The target is the molybdopterin synthase sulfur carrier subunit of jawed vertebrates (Gnathostomata).

Target sequence: HFPRCPGSRDRRDVSVLYFARSAELAGLRCETLSVPREITSLQLWEEIVKVHPRLAVIRDQVVFAVRQEYVLLGDQVLVLQPGDEVAIIPPISGG

Starting nanobody, numbered sequentially along the chain: QLQLVESGGGLVQPGGSLRLSCEASGFVDGIIGDAWYRQAPGKQRELVAFILKNGKTNYADSVKGRFTISRDNAKNTVYLQMNSLRPEDTAIYYCAKLVMRSIYDPYSYWGKGTPVTVSS

A model of the two together, with the target as the first chain:
Amino acid sequence: HFPRCPGSRDRRDVSVLYFARSAELAGLRCETLSVPREITSLQLWEEIVKVHPRLAVIRDQVVFAVRQEYVLLGDQVLVLQPGDEVAIIPPISGG
Amino acid sequence: QLQLVESGGGLVQPGGSLRLSCEASGFVDGIIGDAWYRQAPGKQRELVAFILKNGKTNYADSVKGRFTISRDNAKNTVYLQMNSLRPEDTAIYYCAKLVMRSIYDPYSYWGKGTPVTVSS
Repeated sequence: HFPRCPGSRDRRDVSVLYFARSAELAGLRCETLSVPREITSLQLWEEIVKVHPRLAVIRDQVVFAVRQEYVLLGDQVLVLQPGDEVAIIPPISGG
Repeated sequence: QLQLVESGGGLVQPGGSLRLSCEASGFVDGIIGDAWYRQAPGKQRELVAFILKNGKTNYADSVKGRFTISRDNAKNTVYLQMNSLRPEDTAIYYCAKLVMRSIYDPYSYWGKGTPVTVSS
């Protein structure tokens, strides 16, 4: 848990979840990050890559999930709420 | 169990069109969307398009304006209409069902792929 900067009224603490290759590159499965409340999915990706530069190698493979809704990296605007969970999902084999 | 079968791939000239189909059989709970990925030789699999259960769609920048993802729920089939094809679109195309029973348990079911070759 990291403290928020004083006077940062437009930011939210969100939980970022990593799976499979994204967890390997980030070196952990979950963390809290302070990000702008209203950002595009690409901007959110850029915020996350600032913390974990190795993630850049999978940019073209990942999709976000926010509130159980999948979002592609791009110009789609996200409005984040405190405690929102953001999953960084590379291709994952299932059933 | 859920099975996905792609069809509609083949050889096409630059500027041509193809329509890929992905027919699903069986059921799994927690499906929240459908996607098309592609993988060219020697490259990582990349996301091309997806369509959410609510019908919202998103596309990779490299295909915007040329490709359209759609779904026919009555036929349990997802389509990728590919127009103005280019040699760089050459790849094996895979459909996927995106499953998320919770944000802590995401996974996908994959088809076996259908090859698309764009060349003169």

All structures here are computed, and every statement about binding is a prediction drawn from a modeled interface score, not a measurement.

## Mutant 1: R101N

R101N, in the nanobody's CDR3, is predicted to weaken binding relative to the starting design, which remains the incumbent. R101 only grazes target Q68, and the mutant cannot be placed reliably, so the contacts do not explain the loss.

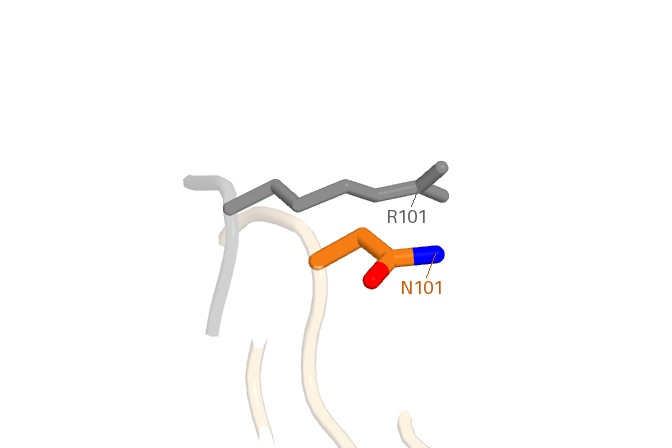
R101N, with the old side chain gray and the new one orange; target residues, blue in close-ups, are too distant to appear here. Each close-up shows one of several predicted models, with close polar atoms joined by dashes; the description keeps to bonds found in a majority of the models.

## Mutant 2: P106L/S108G

The predicted effect of P106L/S108G is negative. In the incumbent's CDR3, P106 rests against target F19 and I89, while S108 forms backbone hydrogen bonds with target I92 and G94. The new contacts are uncertain. Removing a rigid proline and adding a flexible glycine could each loosen the loop.

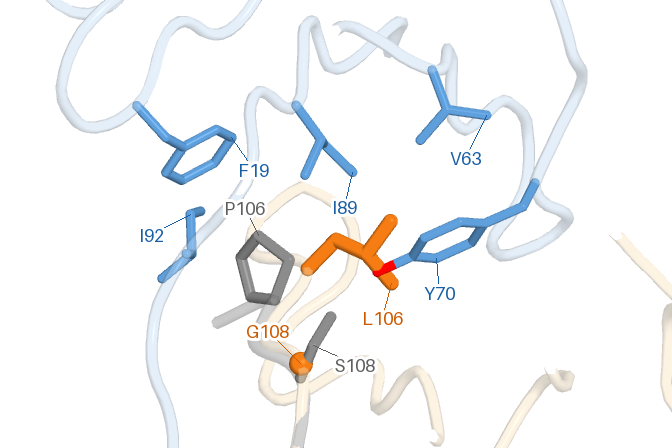
P106L/S108G overlaid on the incumbent's pose, near target F19, I89 and I92.

## Mutant 3: L52F/L98I

L52F/L98I is inferior by the score. Both leucines, one in CDR2 and one in CDR3, lie against target Y70. A bulkier ring or a branch nearer the backbone may fit poorly around that tyrosine, but there is no dependable pose to confirm this.

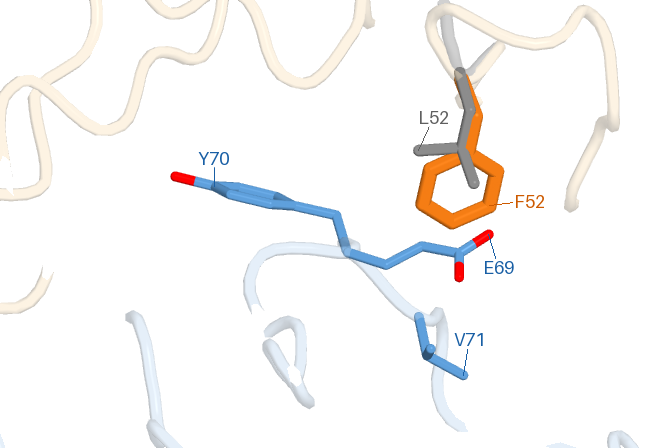
L52F overlaid on the incumbent's pose, beside target E69, Y70 and V71.

## Mutant 4: K56H/M100G

K56H/M100G is predicted to be strongly deleterious. K56 in CDR2 merely brushes target E69, whereas M100 in CDR3 nestles against target A65, Q68 and Y70. Glycine has no side chain to fill that space, making it the likelier cause, although the changes come together and the mutant's placement is unresolved.

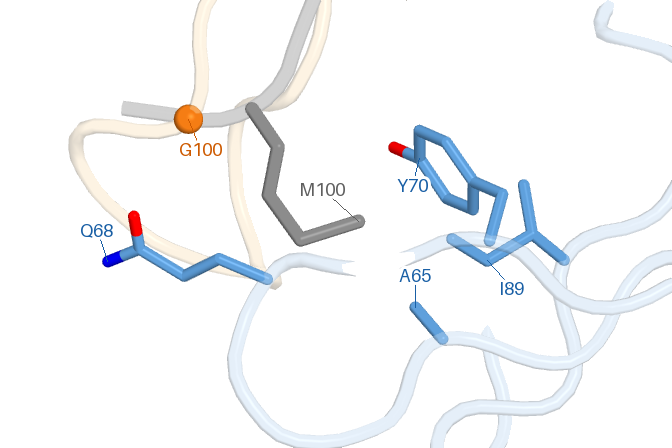
M100G with target A65, Q68, Y70 and I89.

## Mutant 5: K56N/L98R

K56N/L98R is predicted to weaken binding. Besides replacing the peripheral lysine, it puts a charge where the binder's L98 meets target Y70. Partly burying an arginine may be costly, though the model gives no trustworthy new contacts.

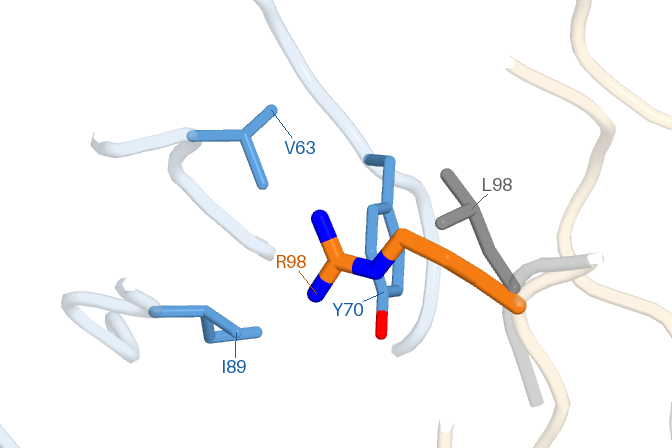
L98R overlaid on the incumbent's pose, with target V63, Y70 and I89.

## Mutant 6: F50Y/L52S

The predicted effect of F50Y/L52S is positive, and this CDR2 mutant becomes the incumbent. F50 lay against target V63, Y70 and L72. Y50 keeps the last two contacts and adds a hydrogen bond to the backbone of target Y70. S52 gives up leucine's packing against that tyrosine and just reaches target E69. The added bond may help, but neither change is tested alone.

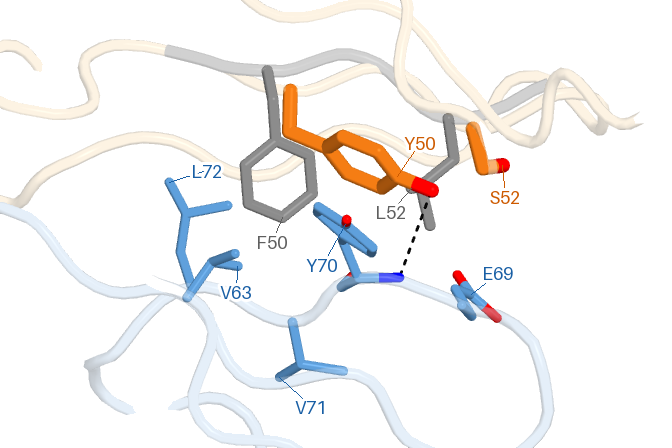
F50Y/L52S with target V63, E69, Y70 and L72.

## Mutant 7: Y59L/V99I/M100L

Y59L/V99I/M100L is superior by the score, so all three changes carry forward. Position 59 in CDR2 skims target L72 both before and after. In CDR3, I99 lightly touches target Y70, where valine had no consistent contact, and L100 retains packing against target Q68 and Y70, though not A65 in this model. These small shifts do not clearly account for the gain.

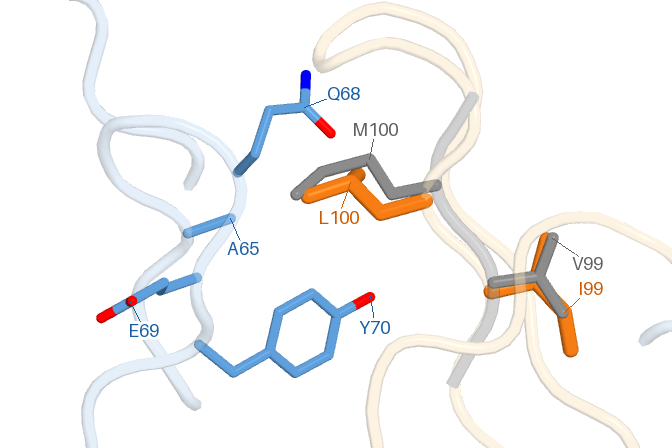
V99I/M100L with target A65, Q68, E69 and Y70.

## Mutant 8: N58I/P106L/Y109D

N58I/P106L/Y109D is predicted to weaken binding greatly. In the incumbent, N58 meets target L72, P106 sits against target F19, I89 and I92, and Y109 covers the target's terminal G95. The mutant has no reliable pose. P106L has now appeared in two unfavorable combinations, which suggests, without proving, that proline suits this hydrophobic patch.

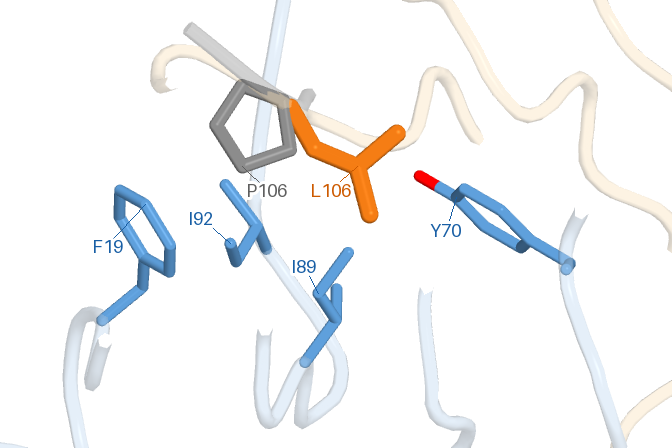
P106L overlaid on the incumbent's pose, with target F19, Y70, I89 and I92.

## Mutant 9: Y50F/L100A/I103L

Y50F/L100A/I103L is far inferior by the score. F50 preserves the ring contacts with target Y70 and L72. However, A100 loses target Q68 and hardly reaches Y70, while L103 keeps only E85 of isoleucine's target partners L17, E85 and A87. Thinner CDR3 packing probably outweighs a new salt bridge between binder K56 and target E69.

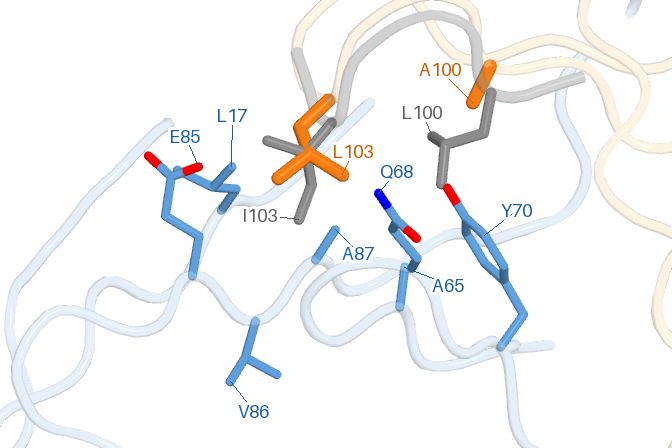
L100A/I103L with target L17, Q68, Y70, E85 and A87.

## Mutant 10: S108R

S108R is predicted to be highly deleterious. The incumbent's S108 pairs with target G94 through a backbone hydrogen bond. Arginine has the same backbone atoms, so its long, charged side chain may instead crowd the target's tail or distort CDR3. Its actual position is uncertain.

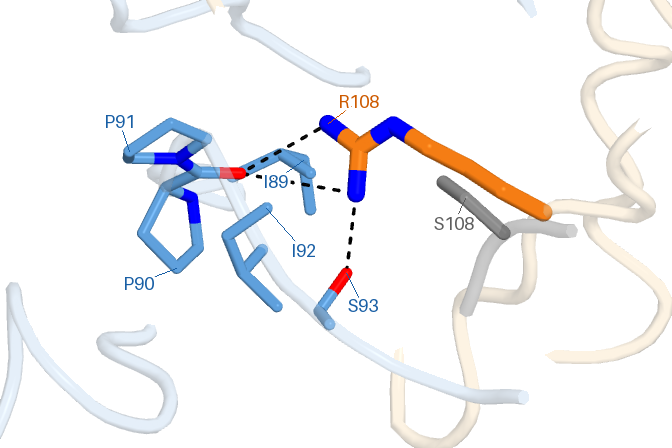
S108R beside target I89, P90, P91, I92 and S93.

## Mutant 11: L100V

For L100V, the predicted effect is strongly negative. Binder L100 lies against target Q68 and Y70, and the valine mutant cannot be modeled with confidence. Valine is also hydrophobic, but it is shorter and branches closer to the backbone. This isolated change suggests that the site needs the reach of leucine or methionine, consistent with the glycine and alanine mutants.

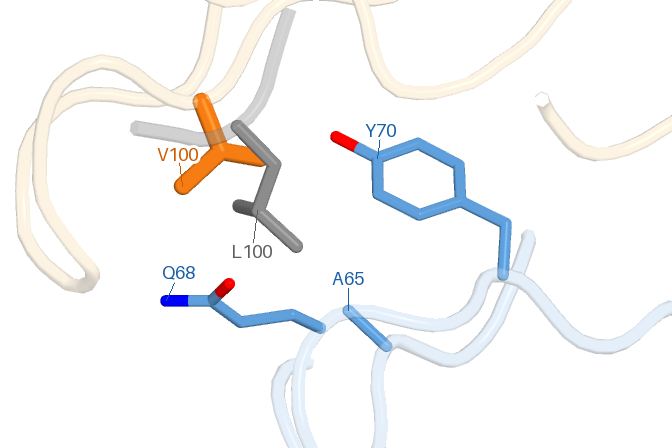
L100V with target A65, Q68 and Y70.

## Mutant 12: Y50F/L100P/Y107A

Y50F/L100P/Y107A is predicted to weaken binding sharply. It removes the hydroxyl of binder Y50, the leucine that meets target Q68 and Y70, and the ring that covers target G94. Proline could also bend CDR3 unfavorably, but without a credible pose the three effects remain entangled.

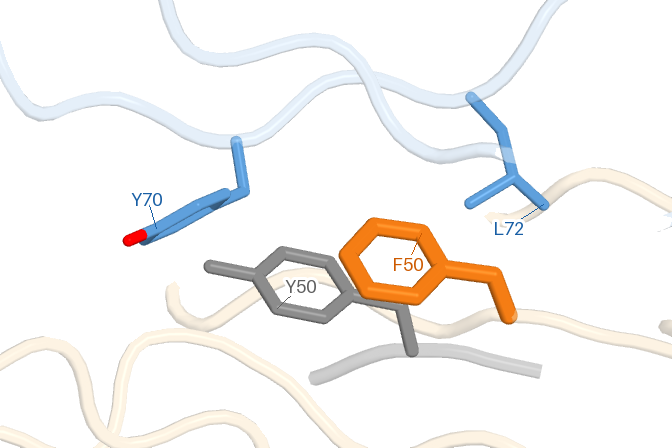
Y50F with target Y70 and L72.

## Mutant 13: I99M/I103D/P106Y

By the score, I99M/I103D/P106Y is far inferior. The large Y106 spreads across target F19, A65, Y70, A87 and I89, and binder Y50 and N58 gain hydrogen bonds to the target. Yet neither M99 nor D103 holds a consistent contact, binder Y37 loses its packing against target P91, and binder L100 loses its packing against target Y70.

Aspartate is plausibly a poor replacement for an isoleucine lying between the target's hydrophobic L17 and acidic E85. Added contacts in one place need not compensate for disruption in another.

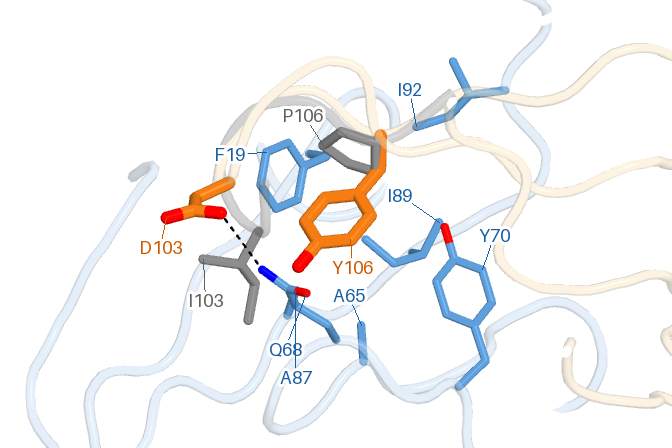
I103D/P106Y with target F19, A65, Y70, A87 and I89.

## Mutant 14: I32R

I32R is predicted to strengthen binding greatly, making this mutant the incumbent. In CDR1, I32 simply leaned against target Y70. Arginine keeps that packing while adding a salt bridge to target E69 and a hydrogen bond to the backbone of target Q68. Its long stem and charged tip appear well matched to an aromatic ring next to an acid.

CDR3 also gains contacts: the backbones of L100 and I103 hydrogen-bond to target Q68, and I103 reaches target A65. The benefit belongs to this single change, though part of it may be indirect.

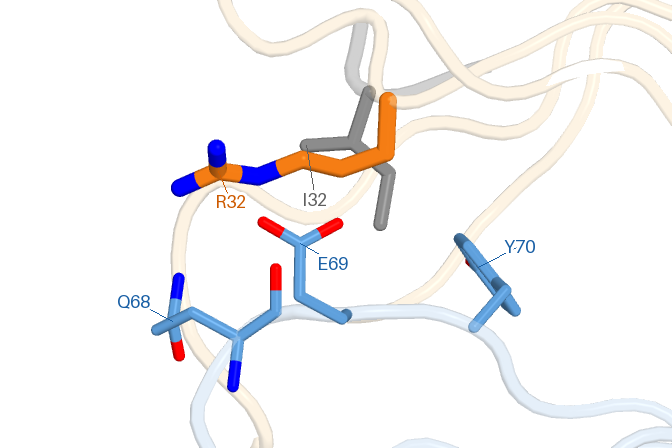
I32R with target Q68, E69 and Y70.

## Mutant 15: R32A/Y50P

R32A/Y50P is predicted to be severely deleterious. A32 loses arginine's salt bridge and hydrogen bond, and only grazes target Q68 and Y70. P50 still meets target Y70 and L72, but framework E46 and L47 lose their packing against target D60 and L72, respectively. A hydrogen bond from the backbone of binder I99 to target Y70 also disappears, while binder N58 gains one to the backbone of target L73. Losing arginine probably matters, and proline may add strain.

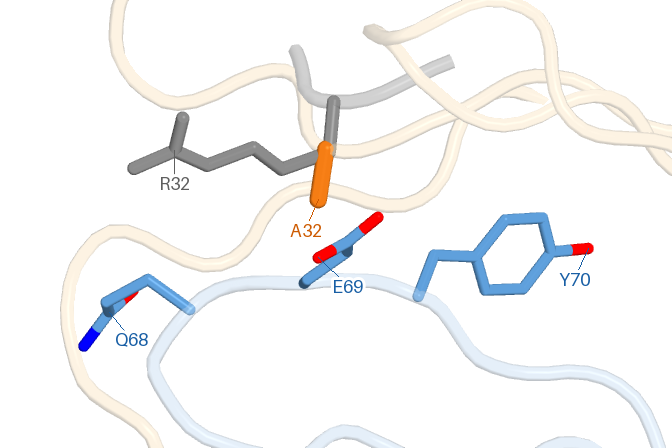
R32A with target Q68, E69 and Y70.

## Mutant 16: K56H/Y107L/Y109N

K56H/Y107L/Y109N is predicted to be about neutral, so the incumbent stays. Binder position 56 has no stable target contact with either residue. The two CDR3 tyrosines rested against target G94 and G95, whereas L107 and N109 only skim the tail. Those rings therefore seem dispensable, at least in this combination.

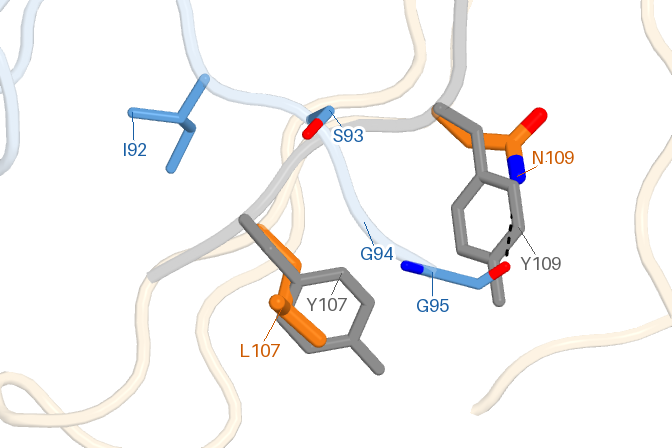
Y107L/Y109N with target I92, S93, G94 and G95.

## What the predictions favor

The best design is mutant 14, carrying I32R/F50Y/L52S/Y59L/V99I/M100L. It is far superior to the starting nanobody by the score, and its interface is modeled with confidence.

Final sequence: QLQLVESGGGLVQPGGSLRLSCEASGFVDGIRGDAWYRQAPGKQRELVAYISKNGKTNLADSVKGRFTISRDNAKNTVYLQMNSLRPEDTAIYYCAKLILRSIYDPYSYWGKGTPVTVSS

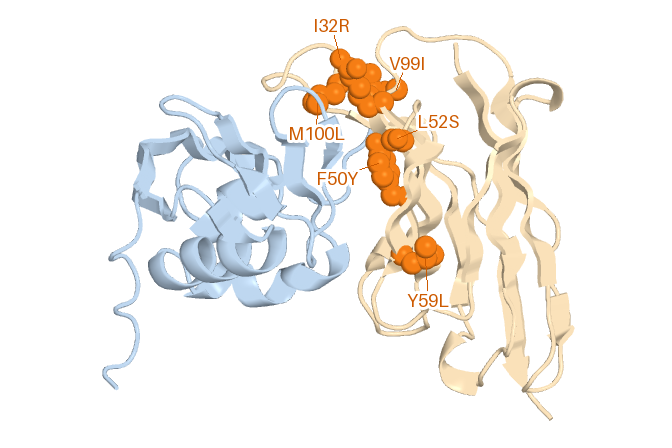
The final complex, with the target pale blue, the binder pale orange and the side chains that differ from the start as orange spheres.

The predictions favor a binder that surrounds target Y70 and engages its polar neighbors, Q68 and E69. The clearest evidence supports arginine at binder position 32 and a long hydrophobic side chain, such as leucine, at 100. Binder L98 and an aromatic residue at 50 complete this cluster. Tyrosine at 50 is favored together with S52, although its hydrogen bond does not persist in the final model.

Further along CDR3, the models favor keeping I103 against target L17, A65 and A87, and P106 against target F19, I89 and I92, though both were changed only in combinations. A small S108 appears to suit backbone pairing with the target's tail. Binder Y104 and framework Y37, Q44, L47 and W110 also carry contacts but were never varied, while positions 56, 107 and 109 look more tolerant.

The predictions argue against shortening the side chain at binder position 100, placing arginine at 108, or replacing R101 with asparagine despite its slight contact. More tentatively, they disfavor charges at the hydrophobic positions 98 and 103.